# A minibinder against the exposed strand of thioesterase THEM4

The binder covered an exposed β-strand of the acyl-coenzyme A thioesterase THEM4 from Actinomycetes, together with a largely hydrophobic helical patch beside it and a cluster of arginines at one end. All structures and outcomes here were computed, and none was confirmed by experiment.

Target sequence: MNRSGFGRDVAEALAAHRVGEREQITGNRLDLPGRGQALTPAFHVDEWDEKHATGTFRLGRYYLGGNGAAHGGVIPLMFDEVLGRLANTGRSRARTAYLHVNFRSITPIGPELRLTARFSREEGRKRYLTATIHHGDVLTTDAEGLFMALRPGPP

Starting binder: HRPGFFPVTRPTPFFKIDLGHHSAEDAERAAEAGLPGMSLHVEFPEELSDEKRRIVMEELAIGLSQGVRSAEDARRLFERIDRALS

Computed backbone of the complex, before any changes:
Amino acid sequence: MNRSGFGRDVAEALAAHRVGEREQITGNRLDLPGRGQALTPAFHVDEWDEKHATGTFRLGRYYLGGNGAAHGGVIPLMFDEVLGRLANTGRSRARTAYLHVNFRSITPIGPELRLTARFSREEGRKRYLTATIHHGDVLTTDAEGLFMALRPGPP
Amino acid sequence: HRPGFFPVTRPTPFFKIDLGHHSAEDAERAAEAGLPGMSLHVEFPEELSDEKRRIVMEELAIGLSQGVRSAEDARRLFERIDRALS
């Protein structure tokens, strides 16, 4: 099973991520439909509350196949995953209505990247969020997203 | 007003790629590195299923990792997304 026994201890779950099992479920949960595919890098959470999140990730060569693209093709995917999860924090499930990504400078492959996300506005079913990605002190990319709470009950 | 992306001839995926720089400083840095700056805007129609939204994001990730440096690159990416949504 897992190292600490699933659900036994929050502290043990956090420690387990340091030994190869990610407490973040993005990018490392191949058994989850629609999420956790191999294309999404693991996101290491530093802070997470109902309106703000901060954490780190790396763009690995595995995904990019060695093409060396400076934009890192997973950047919009990372924004969508982190912003979407923050949009759902303490709330009903929502899904992306739009995502606007600005690539401002070269995003390196390999080094640690820091993503910071926050709510900017919440209005009815509309959840507006923003985020930035930095490499050290250099802003590489930023994003704005609108997430819409799902309507109750299916047609 | 920034240059728009080049339209495709079929019902398009609902995203836009602007080929340009966001500031003179960004343009200079990109020129030294041989890379243009760009922005990306993706909109999802309300009727699009979660599965298809995921397909769009995955195709964007793949296409952008291979580089989008020209209108032709953008057109090919849009066509792949349209095909995946069919």

In the starting model, the binder's second strand, from Met38 to Phe44, paired backbone to backbone with target Ala97 to Phe103. Its second helix lay over target Pro76, Leu77 and Asp80, while acidic side chains met the arginines. Each variant was built on, and compared with, the best design so far, called the parent sequence.

## The second helix and the paired strand

M57V came out behind in the prediction. Binder Met57 had reached from the second helix to target Pro76, Leu77 and Asp80, and with valine the model found no reliable placement for the binder. A short, β-branched side chain probably could not span that distance, and it also suits a helix less well.

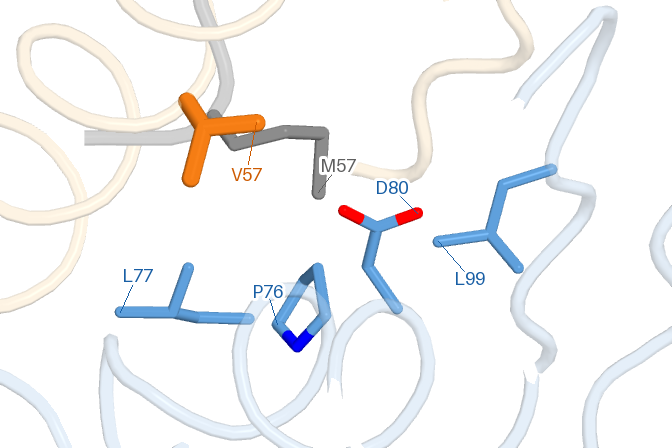
M57V overlaid on the parent pose, with the old side chain in gray, the new in orange, and target Pro76, Leu77, Asp80 and Leu99 in blue. These views use one predicted model apiece and draw its polar contacts as dashes; a bond that most other predictions lack is treated as absent in the text.

Predicted binding was weaker for R29H/D50V/R53K. Binder Asp50 had formed salt bridges with target Arg93 and Arg95, and binder Arg53, despite lying against the like-charged Arg95, had hydrogen-bonded to the backbone of target Thr96. Binder Arg29 had no lasting contact. The pose became uncertain, plausibly through loss of the acidic partner for the arginines, although no mutation was isolated.

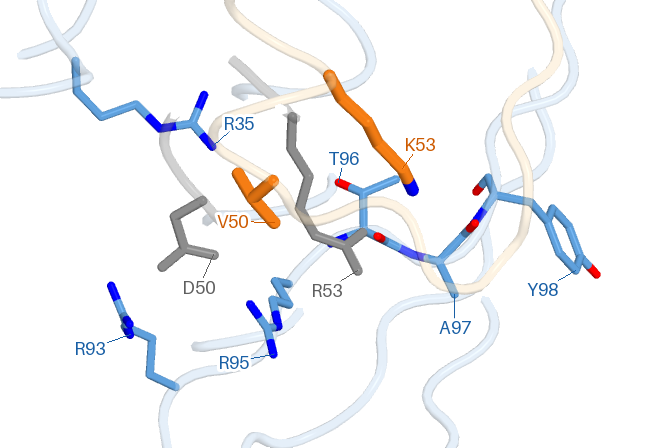
D50V and R53K overlaid on the parent pose, near target Arg93, Arg95 and Thr96.

L40K/F44V/L64I was less likely to bind, by the model. Binder Leu40 and Leu64 had both rested against target Pro76, and binder Phe44 against target Thr96. The variant had no dependable docking geometry. A charge beside the proline, or a smaller residue at the strand's end, could each have been responsible.

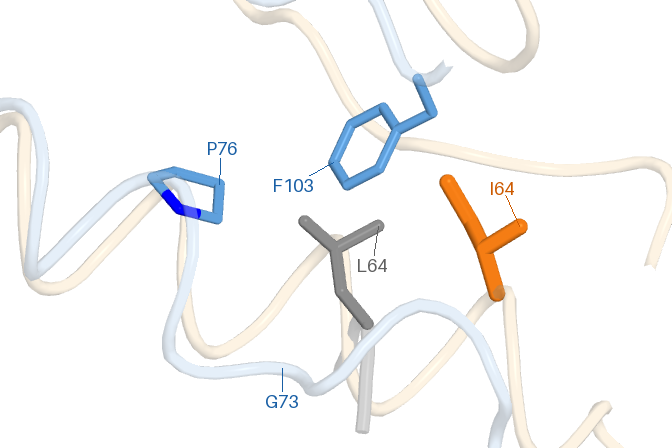
L64I overlaid on the parent pose, with target Gly73, Pro76 and Phe103.

L35V/G37E/F44A was predicted to be harmful. Binder Leu35 and Gly37 had made no consistent contact, whereas alanine removed the ring that had covered target Thr96. The complex again could not be modelled with confidence, which cast suspicion on the loss of binder Phe44 without proving it responsible.

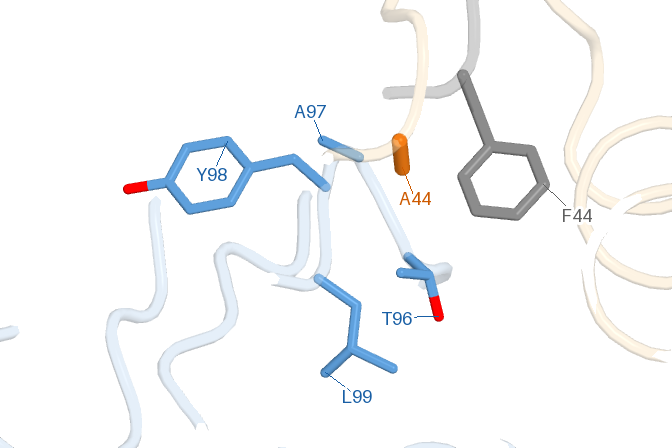
F44A overlaid on the parent pose, beside target Thr96 to Leu99.

With M57F, predicted binding was much stronger. Binder Phe57 kept the contacts with target Pro76, Leu77 and Asp80 and also reached target Leu99, suggesting that the ring filled the space between the target's helix and strand more completely. The pose shifted: binder Pro36 met target Ser105 and Ile106, and binder Gly37 gained a backbone hydrogen bond with target Phe103. This variant became the parent sequence.

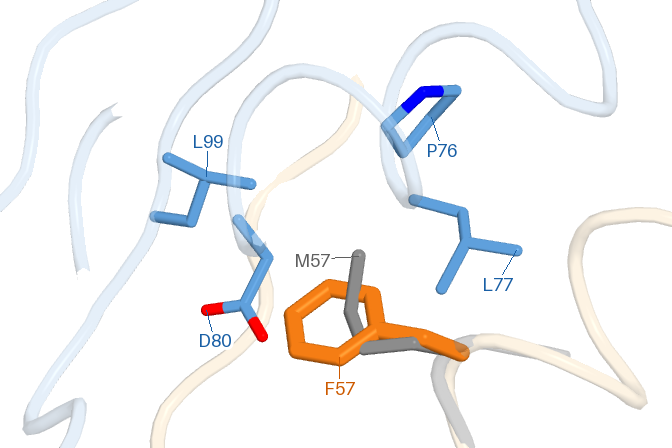
M57F among target Pro76, Leu77, Asp80 and Leu99.

F44Q/E46D/F57Y fell far behind in the prediction. Binder Tyr57 touched the same residues as phenylalanine had. Binder Gln44 kept its backbone pairing and gained a backbone hydrogen bond to target Arg95, but no longer lay on target Thr96. The shorter Asp46 lost the binder's salt bridge to target Arg125.

In the shifted pose, binder Arg53 gained salt bridges with target Asp80 and Glu81, while binder Asp50 lost its bridge to target Arg95. Added polarity at formerly nonpolar contacts may have outweighed the new ion pairs.

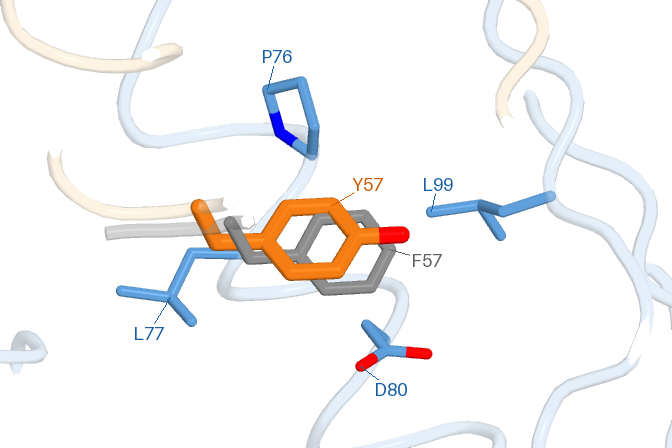
F57Y with target Pro76, Leu77, Asp80 and Leu99.

## The rim and the arginine cluster

E32Q/R54M/S65A was predicted to be harmless but brought no gain, and it was not carried forward. Binder Met54 gave up arginine's salt bridge with target Glu81, stayed against target Leu77 and added target Gly36. Binder Ala65 settled on target His71, and binder Gln32 grazed target Asn67. New packing may have offset the lost charge pair.

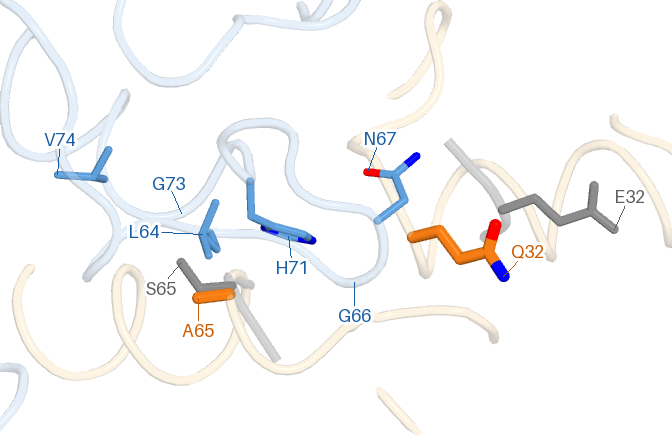
S65A and E32Q, with target Asn67, His71, Gly73 and Val74.

By the model, E32R/E43P/L60Q was far less likely to bind. Binder Glu43 had lain against target Tyr98, binder Leu60 had only brushed target Gly73, and binder Glu32 had no stable contact. No convincing complex emerged. Proline could have distorted the pairing strand, and glutamine could have disturbed the second helix's hydrophobic packing.

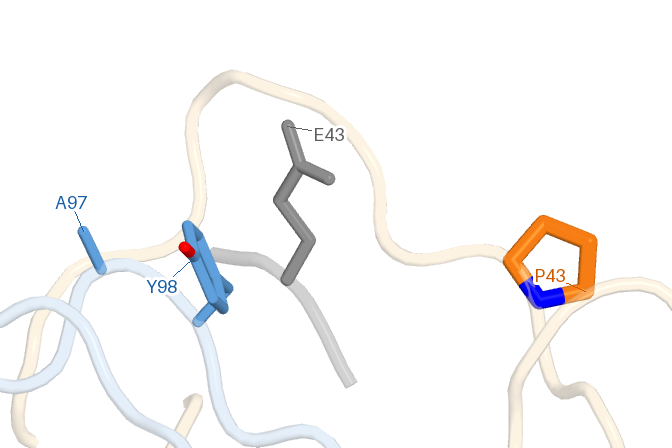
E43P overlaid on the parent pose, beside target Ala97 and Tyr98.

D50E/I55Q/S65Y made predicted binding much weaker and left the binder's placement unresolved. Glutamate preserved the charge of binder Asp50, but its extra length may have misaligned the bridges to target Arg93 and Arg95. Tyrosine may instead have been too bulky where binder Ser65 had skimmed target His71, Gly73 and Val74. Binder Ile55 had not steadily engaged the target.

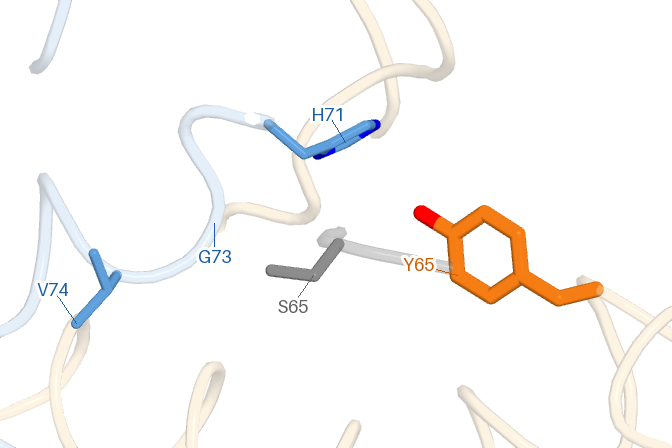
S65Y overlaid on the parent pose, with target His71, Gly73 and Val74.

E46L came out about level in the prediction. This binder loop position exchanged its salt bridge with target Arg125 for nonpolar contact with target Met148 and a backbone hydrogen bond to target Arg95. The bridge therefore appeared replaceable when other contacts compensated. The parent sequence kept Glu46.

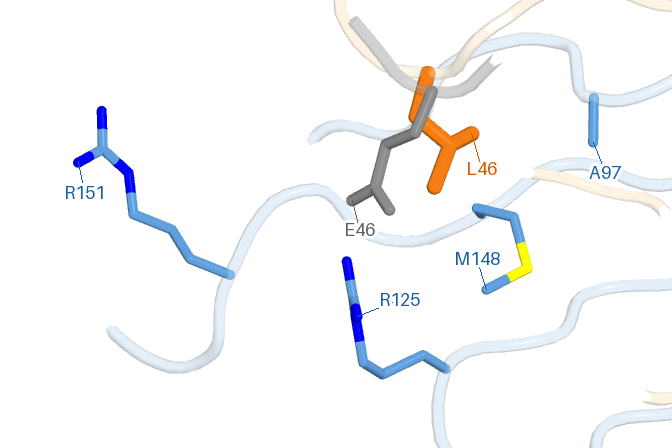
E46L near target Ala97, Arg125, Met148 and Arg151.

## Around target Phe103 and Pro76

G37L/K52E/I55L came out ahead in the prediction. Binder Leu37, at the start of the pairing strand, retained the backbone hydrogen bond with target Phe103 and added packing against target Arg104 and Ser105. The preceding binder loop changed partners: Gly34 hydrogen-bonded to target Arg104, and Pro36 moved from target Ser105 and Ile106 to Asn102.

Binder positions 52 and 55 had no persistent target contact before or after. Leu37 was thus the likeliest contributor, though it was not tested alone. All three mutations entered the parent sequence.

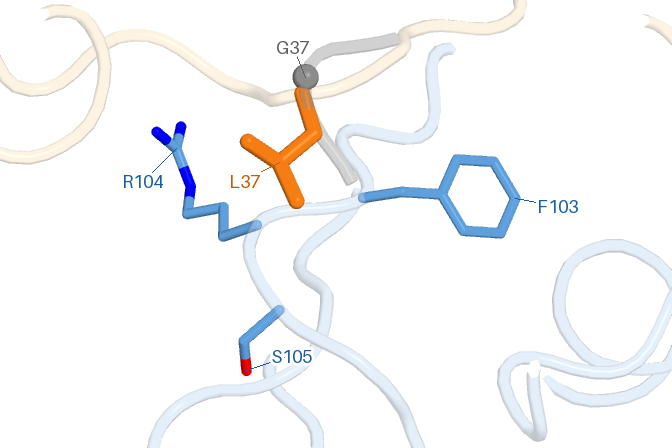
G37L beside target Phe103, Arg104 and Ser105.

L40F weakened predicted binding. Binder Phe40 maintained the backbone hydrogen bond with target Val101 but lost leucine's contact with target Pro76. The rigid ring apparently fitted this spot less well than a branched aliphatic chain, so hydrophobicity alone did not seem sufficient.

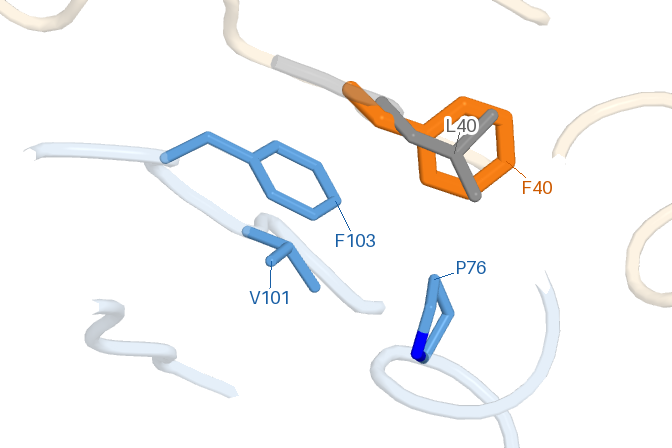
L40F with target Pro76, Val101 and Phe103.

T12S/E32G/L64F was predicted to be very harmful. Binder Leu64 had lightly touched target Gly73 and Pro76, whereas Phe64 pressed on target Gly72 and Gly73, and binder Ser39 lost contact with target Asn102. Binder positions 12 and 32 remained without steady contacts. These changes hardly explained so large a drop; crowding by the ring or destabilization of the first helix by glycine were both possible.

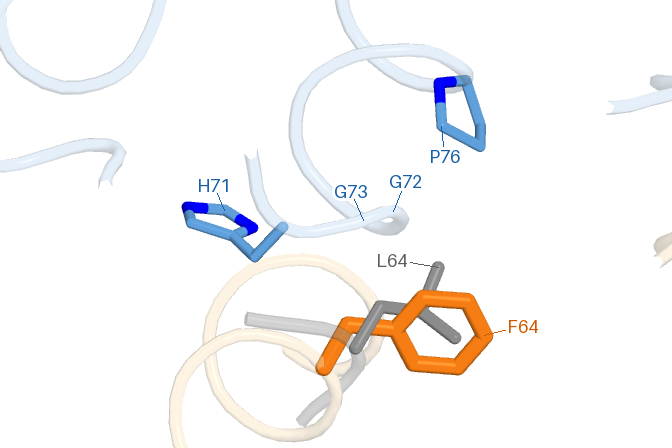
L64F near target His71, Gly72, Gly73 and Pro76.

## The strand ends and the target's Leu39 loop

Predicted binding was far weaker with L35D/M38A/E58I, and no trustworthy pose remained. Binder Met38 had both paired with the backbone of target Phe103 and packed against that residue, and alanine would offer much less surface. Binder Glu58 had leaned on target Leu39, while binder Leu35 had just reached target Arg104. Losing the methionine was a plausible cause, but could not be separated from the other mutations.

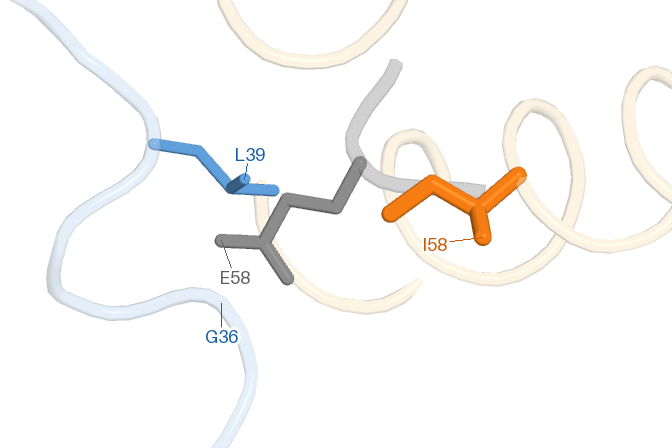
E58I overlaid on the parent pose, with target Gly36 and Leu39.

F44Q/E46D/I62V was much less likely to bind, by the model. Binder Gln44 held its backbone bond to target Ala97 but lost target Thr96, and binder Asp46 lacked glutamate's bridges to target Arg125 and Arg151. Binder Val62 gave up a marginal contact with target Leu39, and packing was also lost at target Val74, Arg95 and Asn102. Since E46L had been tolerated in the previous parent sequence, the loss of Phe44 was the stronger suspect, although aspartate need not behave like leucine.

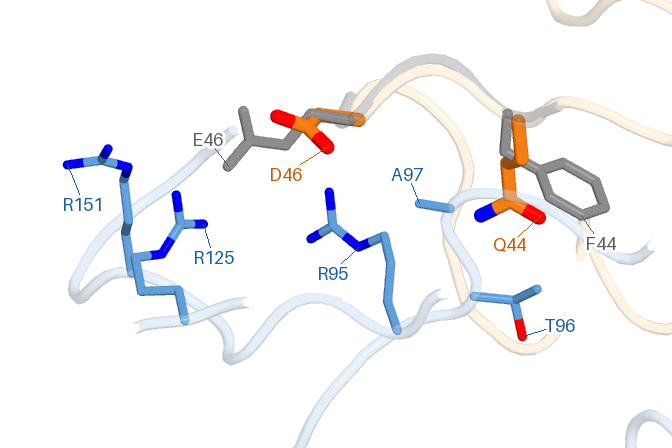
F44Q and E46D, with target Arg95, Thr96, Ala97, Arg125 and Arg151.

## The whole interface

The best design carried G37L/K52E/I55L/M57F. Its predicted binding was much stronger than that of the starting binder, and its interface was modelled with confidence.

Final binder: HRPGFFPVTRPTPFFKIDLGHHSAEDAERAAEAGLPLMSLHVEFPEELSDEERRLVFEELAIGLSQGVRSAEDARRLFERIDRALS

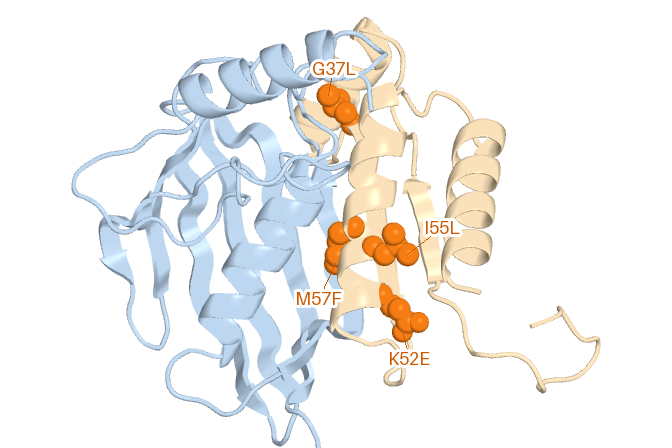
The final complex, with the target in pale blue, the binder in pale orange, and side chains that differ from the start as orange spheres.

The predictions favored a binder strand paired with target Ala97, Leu99, Val101 and Phe103, backed by a helix with a large nonpolar residue at position 57. There, phenylalanine was the clearest predicted gain, and valine fell behind methionine. On the binder strand, leucine was preferred to phenylalanine at position 40, against target Pro76. Support for binder Leu37, Met38 and Phe44 as hydrophobic contacts, and for binder Asp50 facing target Arg93 and Arg95, came only from combined mutations.

The model tolerated leucine at binder position 46, and methionine at 54 together with alanine at 65. It disfavored variants that shrank the hydrophobic contacts or made them polar, placed proline in the pairing strand, or put aromatic rings at binder positions 64 and 65 beside target Gly73, although most of those changes were not tested singly.